# Mutating a nanobody against a phage ABA sandwich domain-containing protein

The target is a phage ABA sandwich domain-containing protein from Bacteroidota.

Target sequence: MTKEERLKLSREPIIWTGDLLDDCTAEWAGLMLRAEWMDEEYWWWAVYDMVNNEETVDSSNEYESIFIGAAAARAKAESVAGAYLAKILTT

Starting nanobody, numbered sequentially along the chain: QVQLQESGGGLVQPGGSLRLSCAASGTIVNLGYMGWYRQAPGKERELVASIFKRGITRYAESVEGRFTISRDNVKNTLYLQMNSLKPEDTAMYYCRDPEHRSWGQGTQVTVSS

This is the structural model for those sequences.
């Protein structure tokens, strides 16, 4: 997937699939975004670059802070994905 | 891919102890957040204990003070030390790695006199 193709896809909305209350995924502009329920109101999240050898862009694994809420975890993953893609497309 | 394999379950008397193991194998062995879950017949699966990448641990209230989660990063193995076992702890126990979407097949723990 080329940078031009990623730019075109990045203009599409991020669509989450799976179980929004347990384990859900979004594929967006060659990225994979994930959010998974851990316990109580705490959620694990991650962003991977599937074009770049499935490299981890960022995830909850790098923090010991906890995201409270399904929507908050998805929003964090989306923010990380957008910032990462913008960085890649300008280099 | 990461594969998980639980072991160490069995039949014990109330007040007894067991140590569960979850061996992780595959292409990537740098482990992040992982957890132990349990499910008794007719009940929902519940998170029992979890460990974060940097070693912070969390426990369900029902097991705090009795169970200890730990990890050996050389062997890539997650452990659950279960002490002072009660009949209520009877369940199938599973380990989970959300990053790799991996579940084991489970190991049965049965606490009865």
């Amino acid at each position: 997937m080329t940078k031009e193709e990623r730019l075109k896809l990045s203009r599409e909305p991020i669509i989450w699939t799976g179980d929004l209350l347990d384990d859900c995924t979004a594929e967006w502009a060659g990225l994979m975004l994930r959010a998974e329920w851990m316990d109580e109101e705490y959620w694990w999240w991650a962003v991977y670059d599937m074009v770049n050898n499935e490299e981890t862009v960022d995830s909850s694994n790098e923090y010991e802070s906890i995201f409270i809420g399904a929507a908050a975890a998805r929003a964090k993953a989306e923010s990380v994905a957008g910032a990462y893609l913008a960085k890649i497309l300008t280099t | 891919q990461v594969q998980l394999q639980e072991s160490g379950g069995g039949l014990v008397q109330p007040g007894g102890s067991l140590r569960l193991s979850c061996a992780a194998s595959g292409t990537i062995v740098n482990l992040g957040y992982m957890g132990w879950y349990r499910q008794a017949p007719g009940k929902e699966r519940e998170l029992v204990a979890s460990i974060f990448k940097r070693g912070i641990t969390r426990y369900a209230e029902s097991v705090e003070g009795r169970f200890t989660i730990s990890r050996d990063n050389v062997k890539n193995t997650l452990y659950l030390q279960m002490n002072s076992l009660k009949p209520e702890d009877t369940a199938m126990y599973y380990c989970r790695d959300p990053e790799h979407r991996s579940w084991g097949q489970g190991t049965q723990v049965t606490v009865s006199s």

Every structure and effect here is computed, and none has been confirmed by experiment.

## G32E

The binder's G32, in CDR1, only grazes target N61. Binding-wise, the G32E mutant is predicted to be impaired. It has no reliable modelled pose, so there are no new contacts to inspect. Glutamate may be too bulky here, or may be repelled by nearby target E62. The starting design stays as the parent.

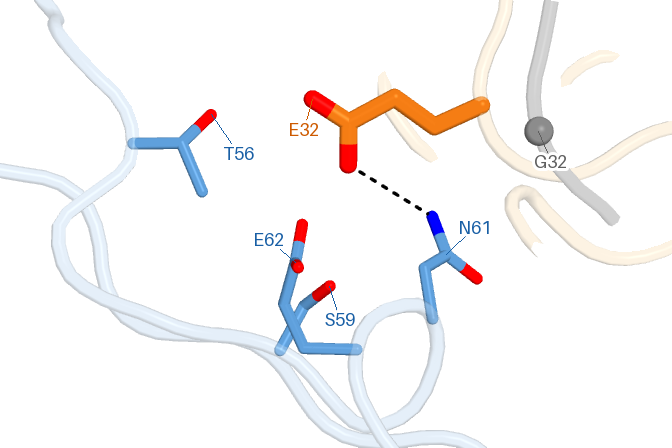
G32E with target T56, S59, N61 and E62, showing the old side chain in gray, the new one in orange and target residues in blue. Dashes in these pictures mark polar contacts in a single prediction; only those that persist from model to model count as bonds in the text.

## Y33I

Next along CDR1, Y33 rests against target M38, and its backbone hydrogen-bonds to target N61. If you make Y33I, predicted binding goes up. Isoleucine keeps the backbone bond and packs against target S60 and N61 instead. A compact, branched hydrophobe probably fits this spot better than a long aromatic ring. This mutant becomes the parent.

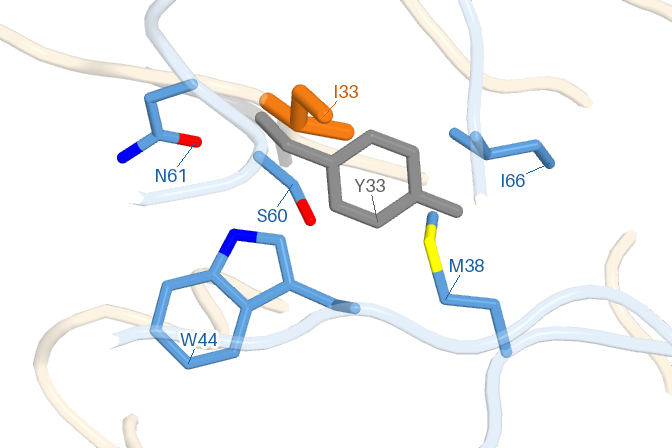
Y33I with target M38, W44, S60, N61 and I66.

## I33V

I33V trims a carbon from the side chain touching target S60 and N61. In this mutant, the binder's modelled hold on the target is about the same. Valine contacts target M38, W44 and N61 and keeps the backbone bond. Binder K53 gains contact with target N61, while binder Y37 and R54 lose hydrogen bonds to the target backbone at M38 and E62, respectively. The gains and losses seem to cancel, and the parent keeps I33.

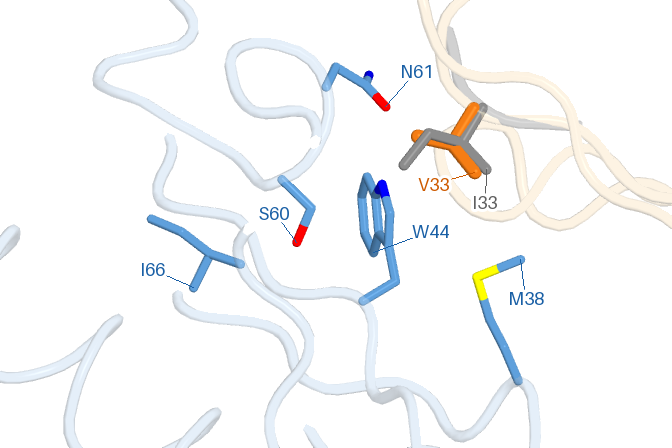
I33V with target M38, W44, S60, N61 and I66.

## K53R and I56S

In CDR2, K53 forms a salt bridge with target E62, and I56 leans on target E64. Binding-wise, the K53R/I56S mutant is predicted to be improved. R53 keeps the salt bridge, and S56 hydrogen-bonds to E64. A hydroxyl may suit that carboxylate better than a hydrocarbon does, and arginine offers more ways to pair with an acid. Neither mutation is tested alone, so the credit can't be divided. Both go into the parent.

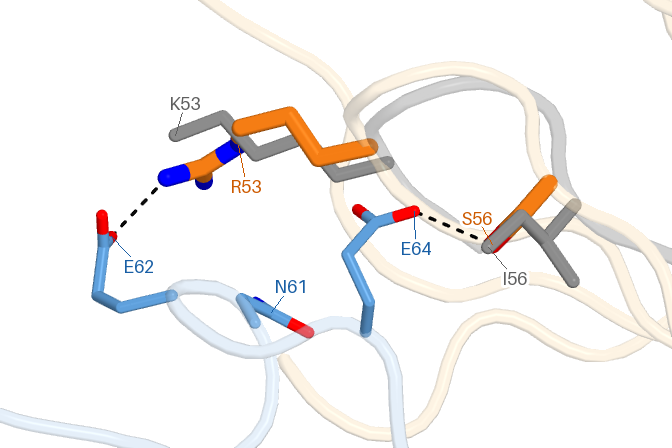
K53R and I56S with target N61, E62 and E64.

## R101G

R101, in CDR3, makes a salt bridge with target D23 and a hydrogen bond to target T25, and lies against target R34 despite their like charges. If you make R101G, predicted binding drops sharply. The mutant has no dependable pose. Glycine removes all those side-chain interactions and may also loosen the loop, which apparently outweighs any relief from repulsion. R101 stays.

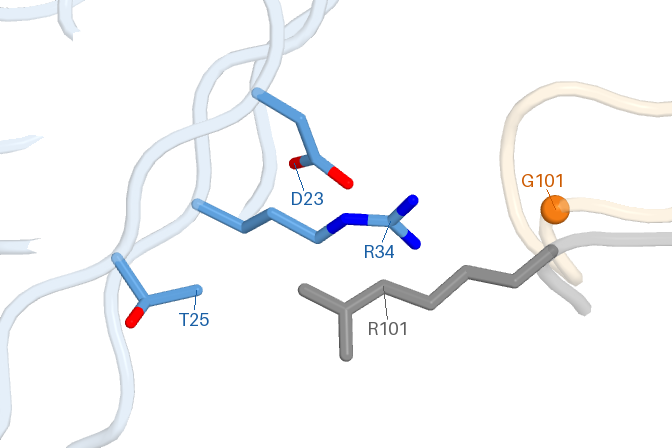
R101G with target D23, T25 and R34.

## E99I

Also in CDR3, E99 packs against target W44 and hydrogen-bonds to target Y48 and N61, while its backbone bonds to target R34. In the E99I mutant, the computed hold on the target is far weaker, and no convincing pose emerges. Isoleucine can offer W44 a greasy surface, but its side chain cannot accept hydrogen bonds, which is the likely problem. The parent keeps E99.

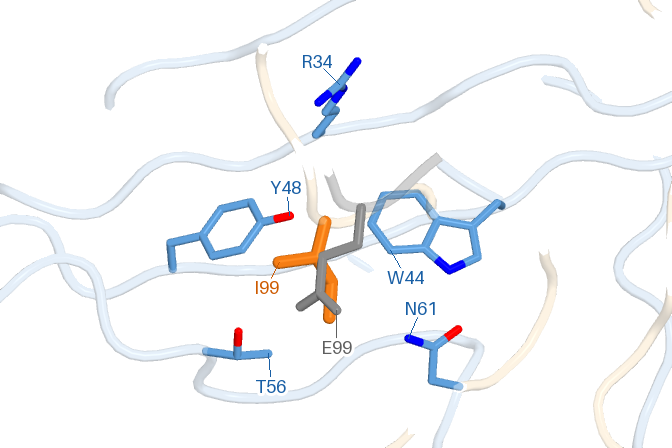
E99I with target R34, W44, Y48, T56 and N61.

## S50T

S50, in CDR2, has no consistent contact with the target. Binding-wise, the S50T mutant is predicted to be improved. Threonine just brushes target M38 and I66. Its extra methyl may fill a little space between those hydrophobes or steady the binder's strand, though such light contacts don't fully explain the gain. T50 is carried forward.

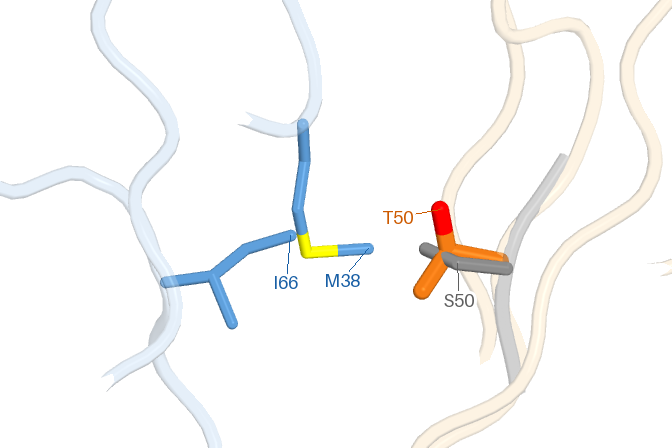
S50T with target M38 and I66.

## I33S

In the current parent, I33 touches target M38, W44, S60 and N61, with its backbone still bonded to N61. If you make I33S, modelled binding goes down a long way. Serine keeps the backbone bond and the M38 contact and adds a hydrogen bond to target Y42, but gives up packing on W44, S60 and N61. Binder R58 also gains salt bridges to target D39 and E41. The new polar contacts apparently can't replace the nonpolar bulk that isoleucine or valine supplies. I33 stays.

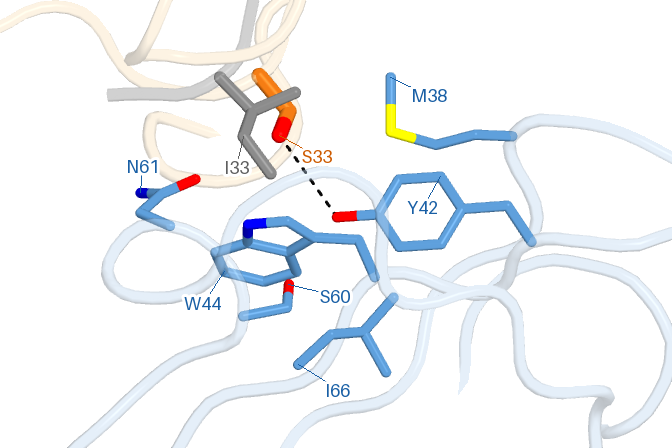
I33S with target M38, Y42, W44, S60, N61 and I66.

## R54E

R54, in CDR2, lies along target E64, and R54E reverses its charge. In this mutant, the binder's predicted hold is weaker. E54 makes no lasting target contact, although binder R58 picks up a salt bridge to target D39. Target E62 and E64 make this edge acidic, so another carboxylate is probably pushed away. The parent keeps R54.

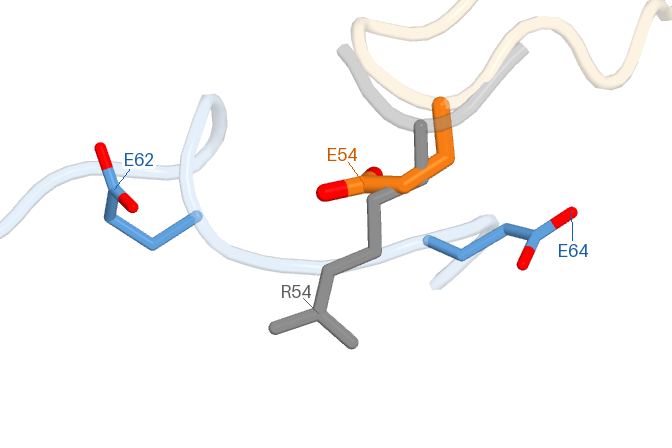
R54E with target E62 and E64.

## P98V

P98, in CDR3, sits against target W44, and its backbone hydrogen-bonds to target R34. Binding-wise, the P98V mutant is computed to be improved. Valine loses that bond but packs against target E36, M38 and W44.

The neighbours shift too. Binder R96 gains a hydrogen bond to the backbone of target W37. Binder R101 gives up its bond to target T25 and its packing on R34, and now lies against target E36 in a salt bridge. Binder L47 loses touch with target M38. Valine likely covers the hydrophobic patch better, and removing proline's ring may let the loop settle differently. V98 joins the parent.

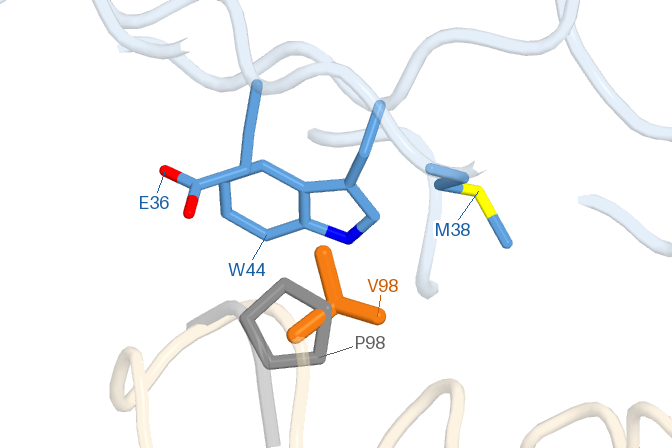
P98V with target E36, M38 and W44.

## R53I and R54H

The binder's R53 forms a salt bridge with target E62, while R54 now both packs against and forms a salt bridge with target E64. If you make R53I and R54H together, predicted binding falls steeply. I53 touches target N61 and H54 still touches E64, but both salt bridges vanish, and binder R101 stops packing on target E36. Losing positive charge opposite this acidic stretch is the likely cause, though neither mutation can be singled out. Both arginines stay.

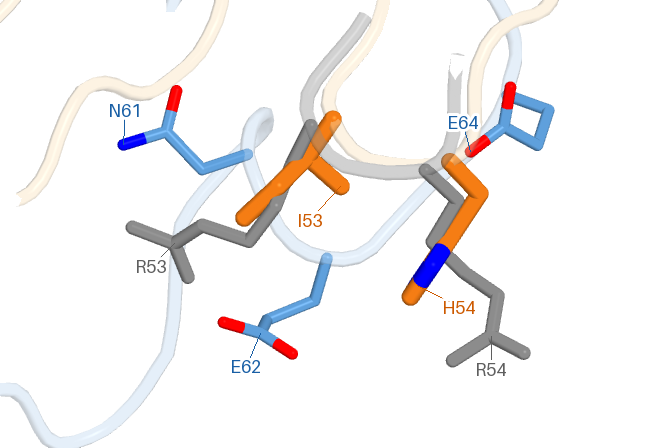
R53I and R54H with target N61, E62 and E64.

## F52I

F52, in CDR2, spreads its ring across target E64, S65 and I66. In the F52I mutant, the modelled hold on the target is much weaker. Isoleucine touches target Y63 and E64 but misses S65 and I66. Binder R54 and R58 also lose their packing on target E64 and I66, respectively.

There are gains: binder Y37 meets target M38, and binder R53 contacts target E62 and makes a backbone-to-backbone bond with N61. They don't compensate, which suggests that the flat ring seats CDR2 in a way a branched hydrophobe cannot. F52 stays.

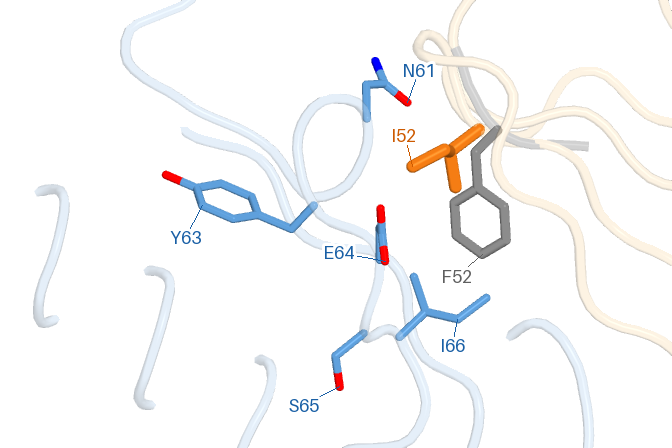
F52I with target N61, Y63, E64, S65 and I66.

## R58K

R58, at the far end of CDR2, rests on target I66. Binding-wise, the R58K mutant is predicted to be essentially unchanged. Lysine keeps that contact and also reaches target Y42. Both side chains are long and positive, and either seems able to provide the packing. The parent keeps R58.

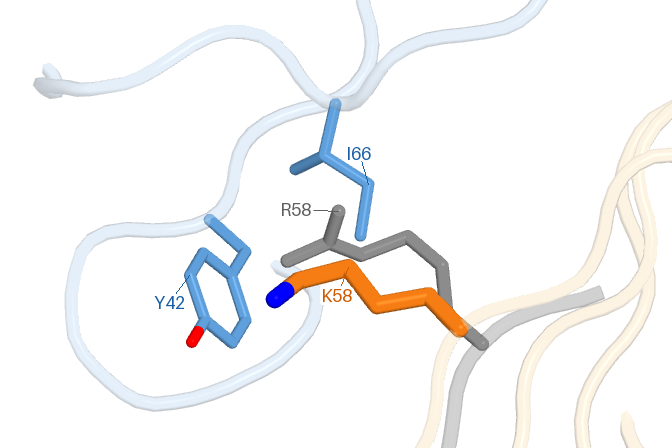
R58K with target Y42 and I66.

## I33T

The binder's I33 now packs against target W44, S60 and N61, alongside its backbone bond to N61. If you make I33T, computed binding goes down. Threonine touches target M38 and W44, keeps the backbone bond and adds a side-chain hydrogen bond to N61. Binder R53 gains contacts with target N61 and E62, while binder F52 slips off target S65 and binder R54 stops packing on target E64.

Threonine is shaped much like valine, which was tolerated in an earlier parent, so the cost probably comes from partly burying a hydroxyl. Its extra methyl may explain why it suffers less than serine. I33 stays.

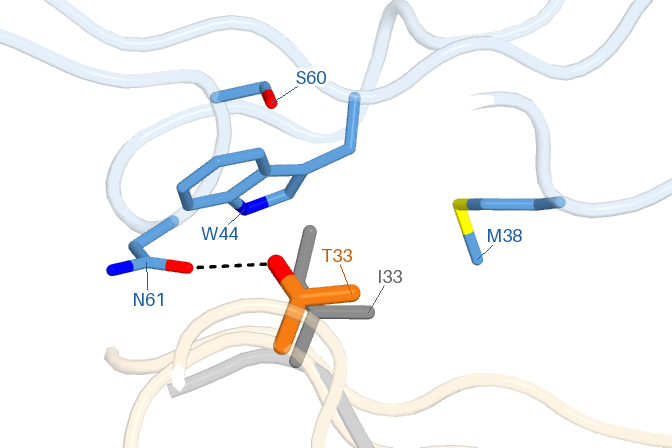
I33T with target M38, W44, S60 and N61.

## E99N

E99N puts a shorter, neutral side chain where the binder touches target W44 and hydrogen-bonds to target R34, Y48 and N61. In this mutant, the predicted hold is far weaker, with no trustworthy pose. Asparagine can form hydrogen bonds, yet it fares badly just as isoleucine does. Polarity alone seems insufficient, so glutamate's reach, its charge or both probably matter. E99 stays.

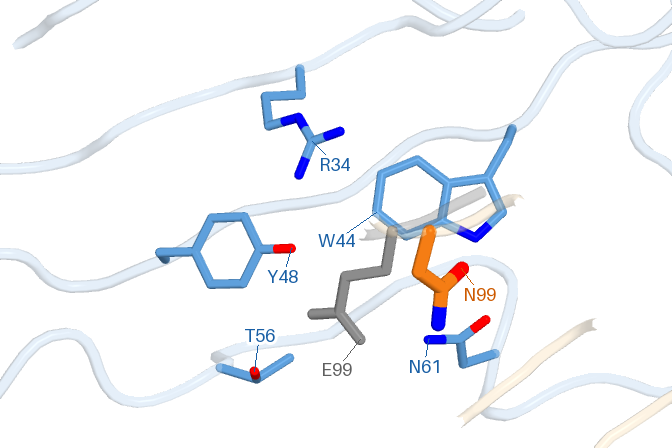
E99N laid onto the parent's pose, with target R34, W44, Y48, T56 and N61.

## F52Y

F52Y adds a hydroxyl to the binder ring that covers target E64, S65 and I66. Binding-wise, this mutant is predicted to be severely impaired. Tyrosine retains only the E64 contact. The hydroxyl may lack room or a partner and so displace the ring. Taken with F52I, this suggests that the site needs both phenylalanine's shape and its nonpolar tip. F52 stays.

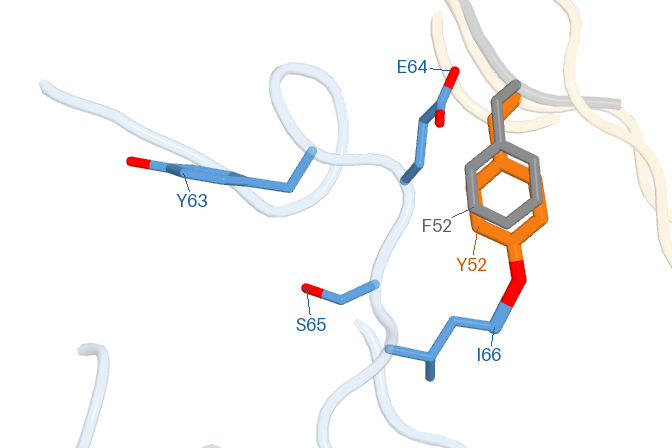
F52Y with target Y63, E64, S65 and I66.

## F52Y and R96G

This mutant pairs F52Y, at the ring on target E64, S65 and I66, with R96G in CDR3. R96 forms a salt bridge with target E36 and hydrogen-bonds to the backbone of target W37. If you make both mutations, predicted binding drops heavily, and the complex has no reliable pose. Glycine cannot make arginine's side-chain contacts, but F52Y is already very costly alone, so the effect of R96G remains uncertain. Neither is kept.

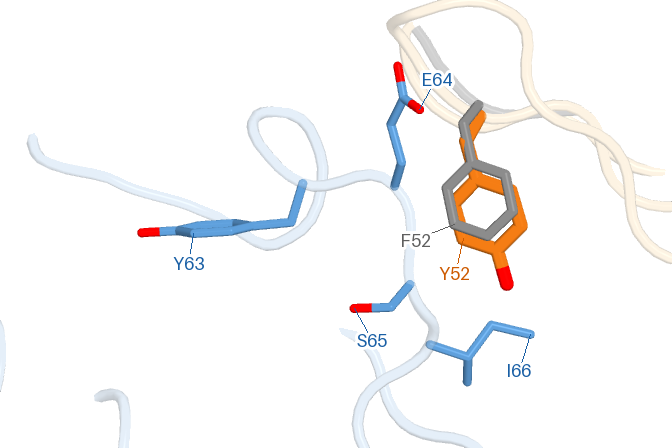
F52Y from the double mutant, laid onto the parent's pose, with target Y63, E64, S65 and I66.

## What this target wants from a binder

The best design carries Y33I, S50T, K53R, I56S and P98V. It is predicted to bind far better than the starting nanobody, with a confidently modelled interface.

Final sequence: QVQLQESGGGLVQPGGSLRLSCAASGTIVNLGIMGWYRQAPGKERELVATIFRRGSTRYAESVEGRFTISRDNVKNTLYLQMNSLKPEDTAMYYCRDVEHRSWGQGTQVTVSS

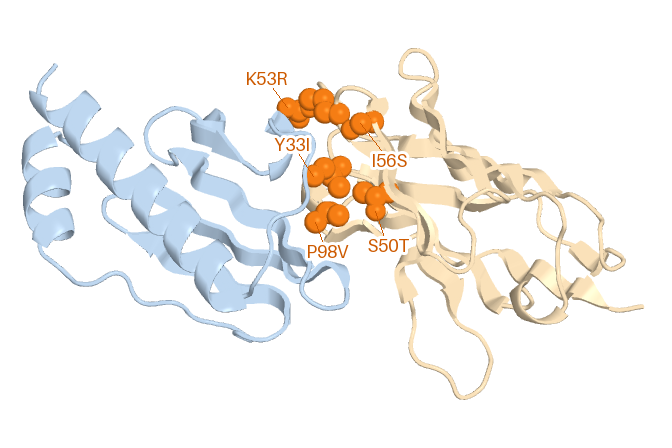
The final complex, with the target in pale blue, the binder in pale orange and side chains that differ from the start as orange spheres.

Around target M38, W44 and N61, the predictions favor compact, branched hydrophobes: isoleucine or valine at binder position 33 and valine at 98. Threonine is preferred to serine at binder position 50. Framework residues Y37 and L47 also contact target M38 and D39, respectively, but are not tested.

Along target E62 to I66, the predictions favor phenylalanine at binder position 52 and positive charge at 53 and 54, with S56 supported only in combination with R53. Binder position 58 accepts arginine or lysine.

In CDR3, they favor keeping E99 for its hydrogen bonds to target Y48 and N61, and R101 for pairing with a target acid, which is E36 in the final design. Binder R96 also pairs with E36, though its own contribution is not isolated.

On the binder, the predictions argue against glutamate at 32 or 54, small polar residues at 33, isoleucine or tyrosine at 52, isoleucine or asparagine at 99, glycine at 101, and removing the positive charges at 53 and 54 together. Be wary of trading packing for extra hydrogen bonds, since I33S and I33T both add polar contacts and are still predicted to bind worse.